# Mutations in a nanobody designed against a Bacillales DUF1433 domain-containing protein

Target sequence: MLRRILLLVLAALILQGCNDMSKEEKEEIVEKSTESAVQYFKEQKGWNVVINEHEFTDRTDGTEIFLFGYEKGNKDNKVHAMVNFAEGKYEVSLIGFDEDK

Starting nanobody (VHH) sequence: QVQLVESGGGLVQAGGSLRLSCAASGFTFSIKFMAWFRRAPGKEREFVAAIRWRNGFTFYTDSVKGRFTISRDHAKNTVSLQMNSLRPEDTAVYYCAASTRIPGVNSADQYDYWGQGTRVTVSA

Predicted starting complex, target first:
Amino acid sequence: MLRRILLLVLAALILQGCNDMSKEEKEEIVEKSTESAVQYFKEQKGWNVVINEHEFTDRTDGTEIFLFGYEKGNKDNKVHAMVNFAEGKYEVSLIGFDEDK
Amino acid sequence: QVQLVESGGGLVQAGGSLRLSCAASGFTFSIKFMAWFRRAPGKEREFVAAIRWRNGFTFYTDSVKGRFTISRDHAKNTVSLQMNSLRPEDTAVYYCAASTRIPGVNSADQYDYWGQGTRVTVSA
Repeated sequence: MLRRILLLVLAALILQGCNDMSKEEKEEIVEKSTESAVQYFKEQKGWNVVINEHEFTDRTDGTEIFLFGYEKGNKDNKVHAMVNFAEGKYEVSLIGFDEDK
Repeated sequence: QVQLVESGGGLVQAGGSLRLSCAASGFTFSIKFMAWFRRAPGKEREFVAAIRWRNGFTFYTDSVKGRFTISRDHAKNTVSLQMNSLRPEDTAVYYCAASTRIPGVNSADQYDYWGQGTRVTVSA
């Protein structure tokens, strides 16, 4: 009885993956992904950016997060990034921005 | 039924331009992302561009940045791809894709709806 229940709980946890992350896990991913995106925009574009919105993918095996914001001091330059957080790595995979001003 | 219908493909000389369109119909859930992928002869399908439907934020693969522009028309449920400064390596069948869920935008297997494709040929 107890051993079967424990195995079922373990199996359920494995199947829940990233889509069932705790609030604390999501907050850590947001924080670290934001750090990576801010650094990426600084290194690649020379911009100090403010990130003020995020959105996870809707997939059970998703390891991407979207970040949205703007260039500090230039709010018309809206920026966004997709960060891959698999395996404890926070790698910017794609960016976009509106800067033509 | 859900349909994505591409148009605007054709033959163009290098340095030229084409505008692709994709009309979406039959969706019972809100579209979250629309994207363009392409498949060159003998190659795998590759990501070209995506747009987040709600706010128009765009993503591009590096090889098309500055040359291609993805845009959307909310009223017509249409996504477009303006392709400027075309090169022979842009020759491919271009596919429109849509997701009613938030995908990894460059992961083709995370888009559930696909058009049949429109051919773009860029001659030297």

The site comprised several target strands and an adjoining loop. The strands presented hydrophobic Phe66, Phe68, Met82 and Leu94, along with His80 and acidic Glu53, Glu55 and Glu64. The loop carried Thr57, Asp58, Arg59 and Asp61. The binder's CDR2 lay against the strands, while CDR3 reached both strands and loop.

All structures and binding outcomes described here were computed, and none was measured experimentally. Each design was made from and compared with the template, meaning the best design up to that point. Numbering is sequential along each chain and follows no antibody scheme.

## p.Ile102Val

The CDR3 mutation p.Ile102Val was predicted to bind better than the starting nanobody and became the template. Like isoleucine, valine lay against target Glu55, Thr57, Asp58 and Phe66 and hydrogen-bonded to Asp58 through its backbone. A shorter β-branched side chain may have fitted more easily, but the unchanged contacts did not explain the gain.

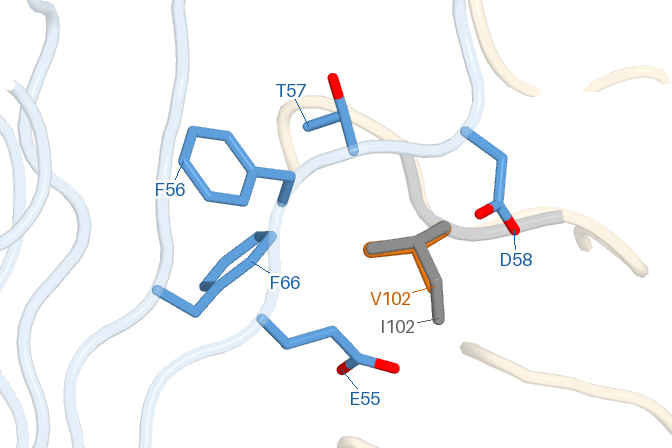
Binder p.Ile102Val, with the old side chain in gray, the new one in orange, and target Glu55, Thr57, Asp58 and Phe66 in blue. In every panel, a dashed line is a polar contact in that particular model; the text goes by what most predictions agree on, which may be fewer bonds.

## p.Asn55Leu and p.Gly104Val

Together, p.Asn55Leu and p.Gly104Val came out far behind in the prediction. In the template, CDR2 Asn55 had only grazed target Phe68, and CDR3 Gly104 had brushed target Thr57, Glu64 and Met82. The mutant could not be placed reliably. Valine may have crowded the space left by glycine, although the two mutations were not separated.

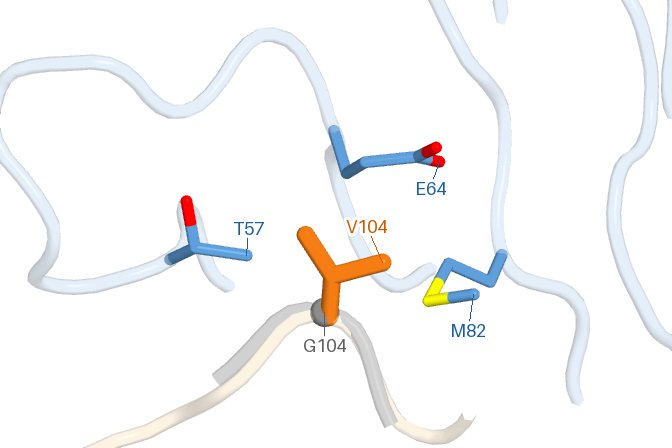
Binder p.Gly104Val with target Thr57, Glu64 and Met82.

## p.Arg101Tyr and p.Asn106Glu

Predicted affinity was lower with p.Arg101Tyr and p.Asn106Glu, both in CDR3. Tyrosine kept the contact with target Asp58 and removed a positive charge beside target Arg59. Glutamate still touched target Leu94, and binder Lys32 gained a salt bridge to target Asp58. Both mutations shifted the binder toward negative charge, which may have suited this acidic site poorly.

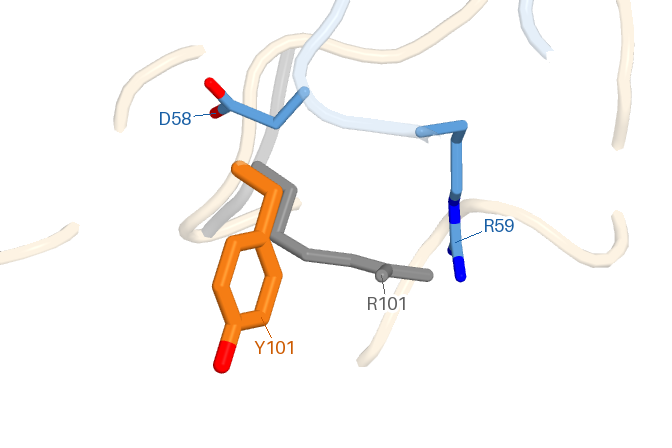
Binder p.Arg101Tyr beside target Asp58 and Arg59.

## p.Arg101Glu

The charge reversal p.Arg101Glu was predicted to bind far more weakly. Binder Arg101 had rested against target Asp58, close to target Arg59, and the mutant gave no dependable binding geometry. Glutamate could in principle attract that target arginine, but repulsion from the surrounding acidic residues may have mattered more.

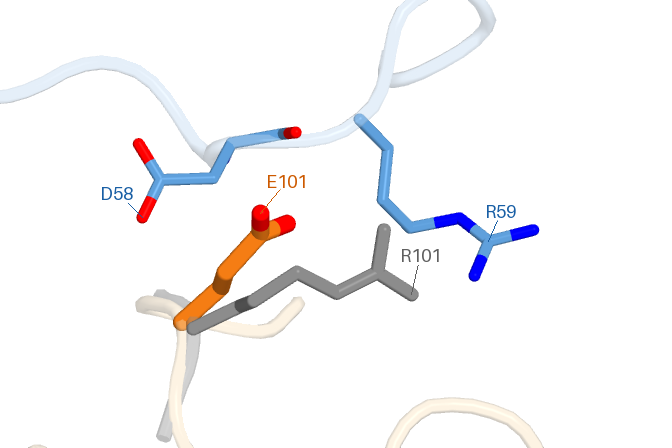
Binder p.Arg101Glu laid onto the template's pose, with target Asp58 and Arg59.

## p.Arg101Glu and p.Val102Ile

Combining p.Arg101Glu with the reversion p.Val102Ile gave a much poorer predicted binder. Both template residues had contacted target Asp58, but the new complex was too uncertain for contacts to be assigned. Restoring isoleucine did not offset the charge reversal, in keeping with the earlier results for each position.

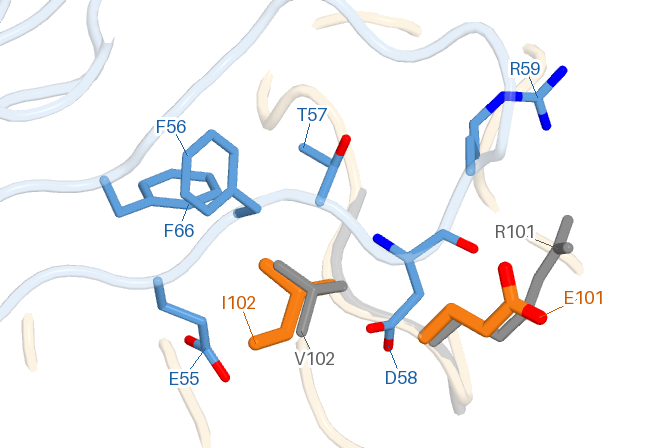
Binder p.Arg101Glu and p.Val102Ile laid onto the template's pose, with target Glu55 through Arg59 and Phe66.

## p.Gln110Arg

With p.Gln110Arg in CDR3, predicted affinity was far lower. Binder Gln110 had lain against target Arg59, whereas the mutant had no reliable placement. Replacing a neutral amide with a longer, positive side chain plausibly caused crowding or repulsion there.

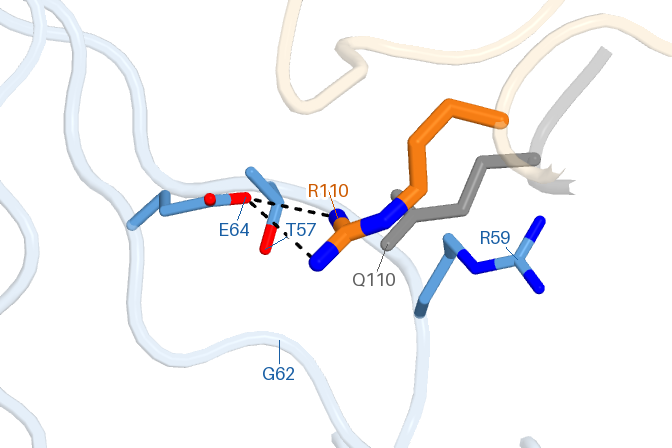
Binder p.Gln110Arg with target Thr57, Arg59, Gly62 and Glu64.

## p.Arg101Asn

The p.Arg101Asn design was predicted to bind worse. Asparagine maintained contact with target Asp58 and ended the close approach of like charges at target Arg59. That relief brought no net benefit, suggesting that arginine's reach or its charge near target Asp58 outweighed the repulsion.

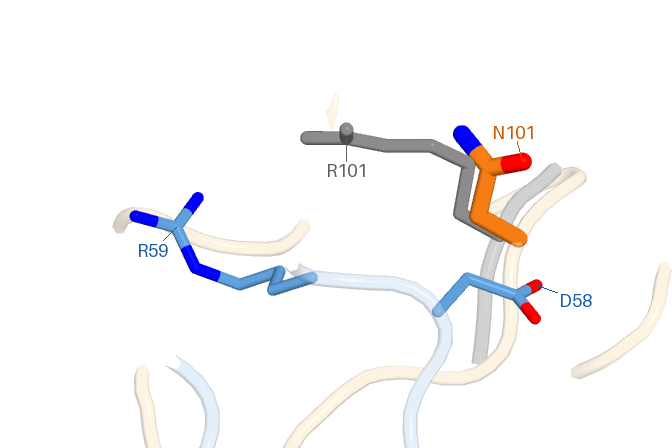
Binder p.Arg101Asn beside target Asp58 and Arg59.

## p.Thr58Ala and p.Ser107Lys

A design carrying p.Thr58Ala in CDR2 and p.Ser107Lys in CDR3 came out ahead in the prediction. Binder Ala58 preserved the backbone hydrogen bond to target His80, which did not require the threonine side chain. Binder Ser107 had lacked a lasting partner on the target, whereas Lys107 formed a salt bridge with target Glu64. This ion pair was a plausible source of the gain, although neither mutation was tested alone. Both joined p.Ile102Val in the template.

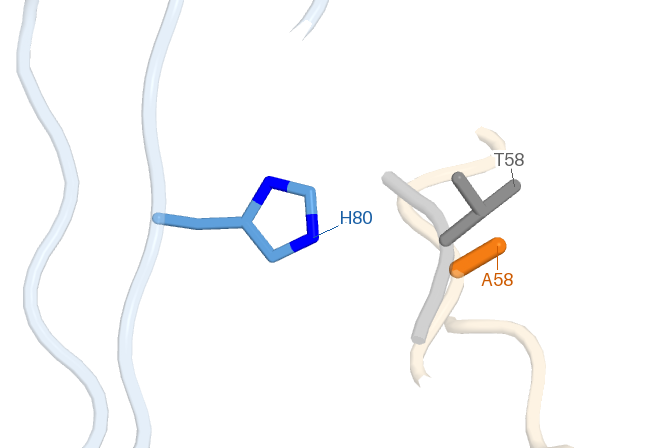
Binder p.Thr58Ala with target His80.

## p.Arg101Glu with Ala58 and Lys107 present

On the updated template, p.Arg101Glu was predicted to bind more weakly. Arginine had touched target Asp58 and Arg59. Glutamate kept the first contact and formed a salt bridge at the second, while binder Lys32 paired with target Asp58. These new salt bridges evidently did not compensate, perhaps because the site as a whole was acidic.

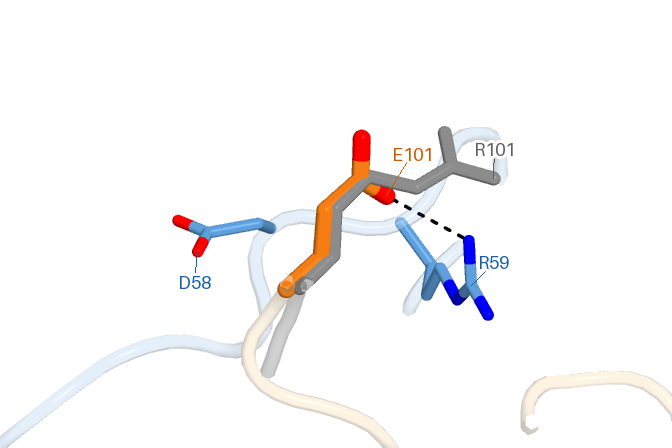
Binder p.Arg101Glu near target Asp58 and Arg59.

## p.Gln110Tyr

The p.Gln110Tyr design fell far behind in the prediction. Binder Gln110 had both touched target Arg59 and made a backbone hydrogen bond with it, and no trustworthy complex emerged with tyrosine. Since arginine had also fared badly here, limited room was a simpler inference than charge alone.

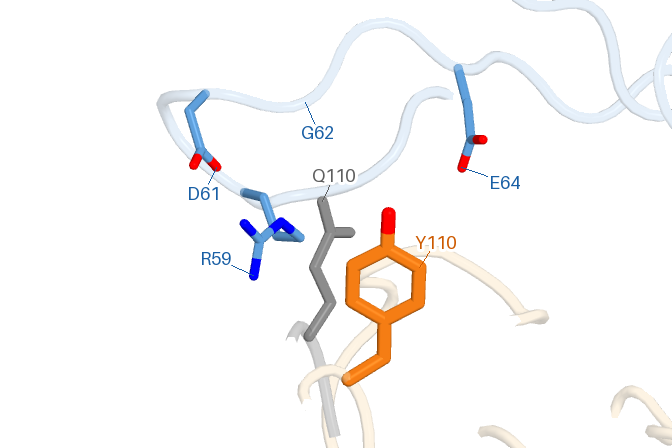
Binder p.Gln110Tyr with target Arg59, Asp61, Gly62 and Glu64.

## p.Gly104Leu

Introducing p.Gly104Leu made a far poorer predicted binder. Glycine had only skimmed target Thr57, Glu64 and Met82, whereas leucine pressed against the last two. The added bulk may have placed a nonpolar group against a carboxylate or restricted the shape of CDR3. Either reading also fitted the earlier design containing valine here.

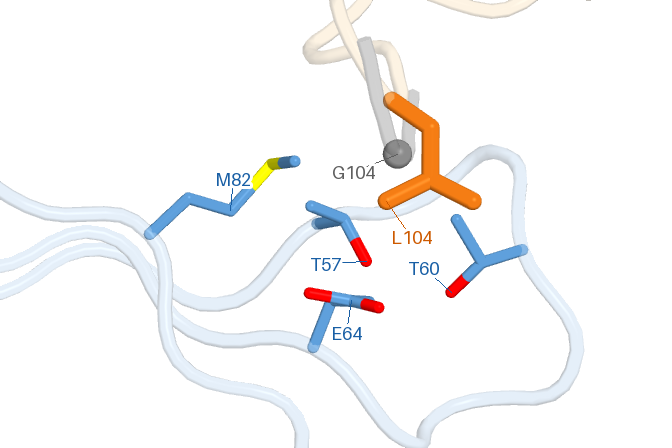
Binder p.Gly104Leu with target Thr57, Thr60, Glu64 and Met82.

## p.Asn106His

Predicted affinity was lower for p.Asn106His. Asparagine had contacted target Leu94, while histidine contacted target Met82 instead, and binder Lys32 gained a salt bridge to target Asp58. The ring may have fitted less well, but this exchange of partners did not clearly account for the loss.

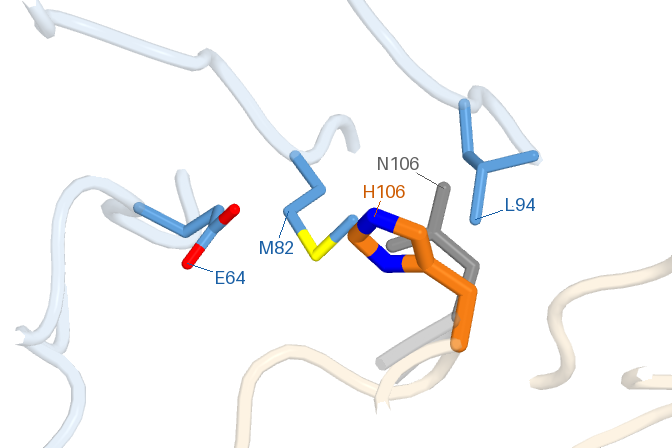
Binder p.Asn106His with target Glu64, Met82 and Leu94.

## p.Val102Tyr and p.Asn106Leu

The pair p.Val102Tyr and p.Asn106Leu was predicted to bind much worse. Binder Val102 had nestled among target Glu55, Thr57, Asp58 and Phe66, with binder Asn106 against target Leu94. The mutant's position was uncertain, so it remained unclear whether the new leucine found a hydrophobic partner, and this design alone could not apportion the loss.

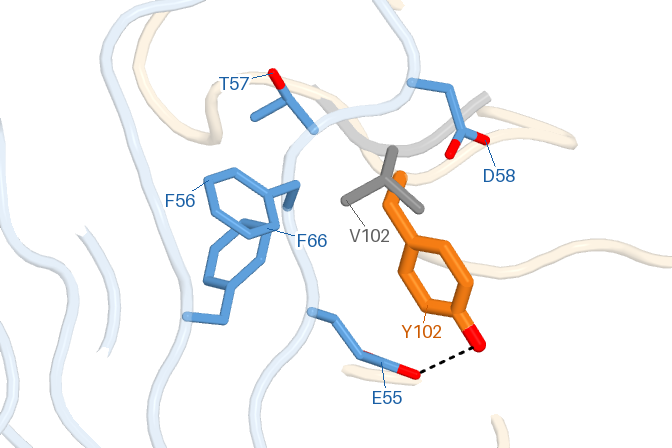
Binder p.Val102Tyr with target Glu55, Thr57, Asp58 and Phe66.

## p.Val102Tyr

On its own, p.Val102Tyr was predicted to bind far more weakly. Again no credible binding mode emerged, so tyrosine was sufficient for a large loss. Its ring probably exceeded the space occupied by valine and may have pushed the binder backbone away from its hydrogen bonds with target Asp58.

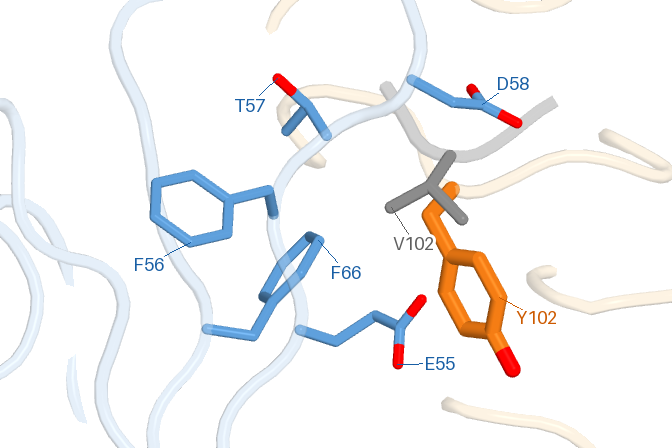
Binder p.Val102Tyr among target Glu55, Phe56, Thr57, Asp58 and Phe66.

## p.Phe57Ala

The CDR2 mutation p.Phe57Ala was predicted to bind much more tightly and was carried into the template. Despite its size, alanine contacted target Phe68 and His80, as phenylalanine had. Removing the ring may have let CDR2 settle more comfortably on the strands, although the contacts themselves did not explain so large a gain.

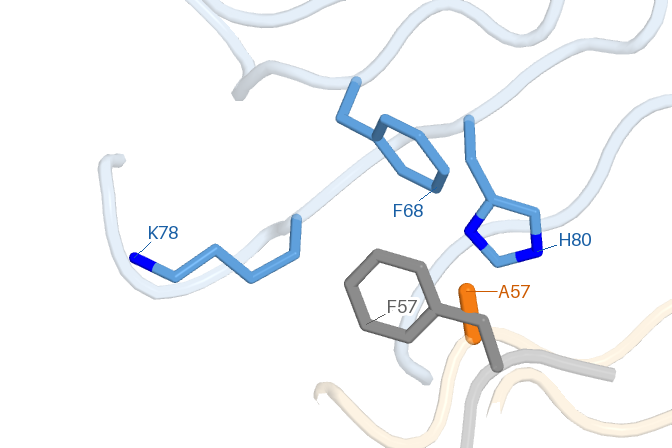
Binder p.Phe57Ala with target Phe68, Lys78 and His80.

## p.Phe59Met

Also in CDR2, p.Phe59Met came out behind in the prediction. Phenylalanine had covered target Phe66, His80, Ala81 and Leu94. Methionine lost target Ala81 but retained the others. A flat, rigid ring probably matched this largely hydrophobic patch better than a flexible chain.

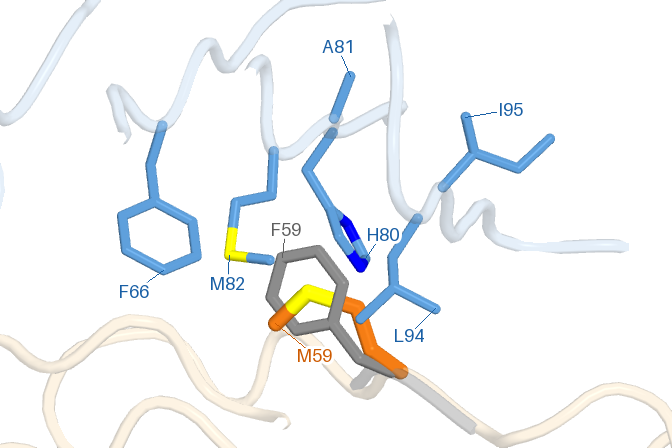
Binder p.Phe59Met with target Phe66, His80, Ala81 and Leu94.

## p.Arg101Thr and p.Val102Gly

With p.Arg101Thr and p.Val102Gly, predicted affinity was much lower. The template residues had held the target loop around Asp58, and the mutant could not be positioned with confidence. Lost charge, lost packing and a more flexible backbone could each have contributed.

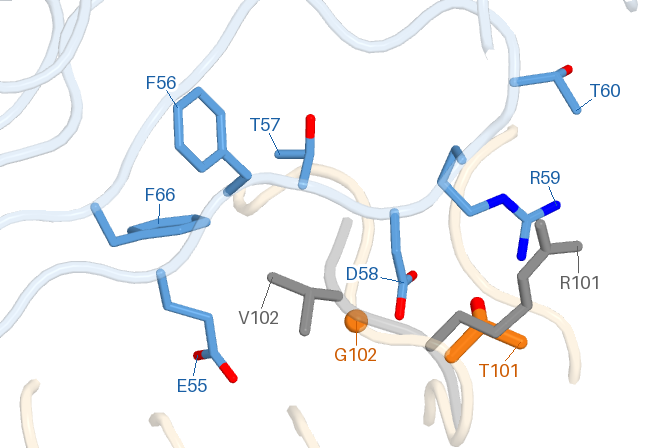
Binder p.Arg101Thr and p.Val102Gly laid onto the template's pose, with target Glu55 through Thr60 and Phe66.

## The design with p.Phe57Ala, p.Thr58Ala, p.Ile102Val and p.Ser107Lys

The best design overall carried these four mutations. It was predicted to bind far better than the starting nanobody, and its interface was modelled with confidence.

Final sequence: QVQLVESGGGLVQAGGSLRLSCAASGFTFSIKFMAWFRRAPGKEREFVAAIRWRNGAAFYTDSVKGRFTISRDHAKNTVSLQMNSLRPEDTAVYYCAASTRVPGVNKADQYDYWGQGTRVTVSA

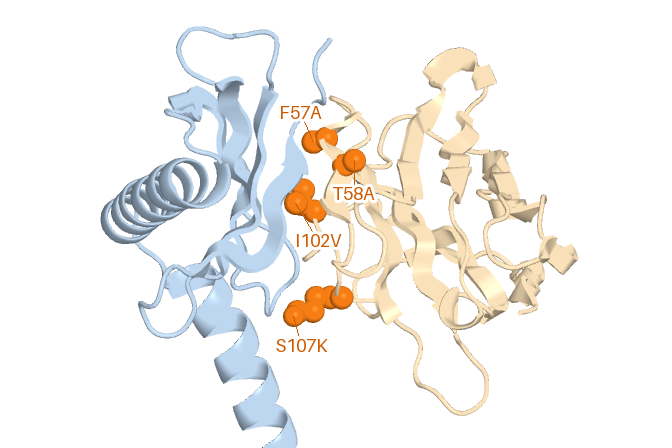
The whole final complex, with the target in pale blue, the binder in pale orange and side chains that differ from the start as orange spheres.

## What the predictions favored

The predictions favored a binder that covered the target's hydrophobic strands and met its acidic residues with positive side chains. Binder Phe33, Phe59 and Val105 gathered around target Phe66, with phenylalanine preferred to methionine at 59. Binder Arg52 and Arg54 paired with target Glu53, the former also with target Glu55, and binder Lys107 paired with target Glu64. Binder Arg101 was preferred beside target Asp58 despite neighboring target Arg59, which formed a salt bridge with binder Asp112. Binder positions 33, 52, 54, 105 and 112 were never mutated, so their importance was inferred from contacts alone.

Elsewhere on the binder, the predictions favored modest size: alanine at 57, valine at 102, glycine at 104, asparagine at 106 and glutamine at 110, with the backbones of 58 and 102 hydrogen-bonded to target His80 and Asp58, respectively. They argued against neutral or acidic replacements at binder position 101 and against bulky side chains at 57, 102, 104 and 110, even where a mutation added packing or a salt bridge.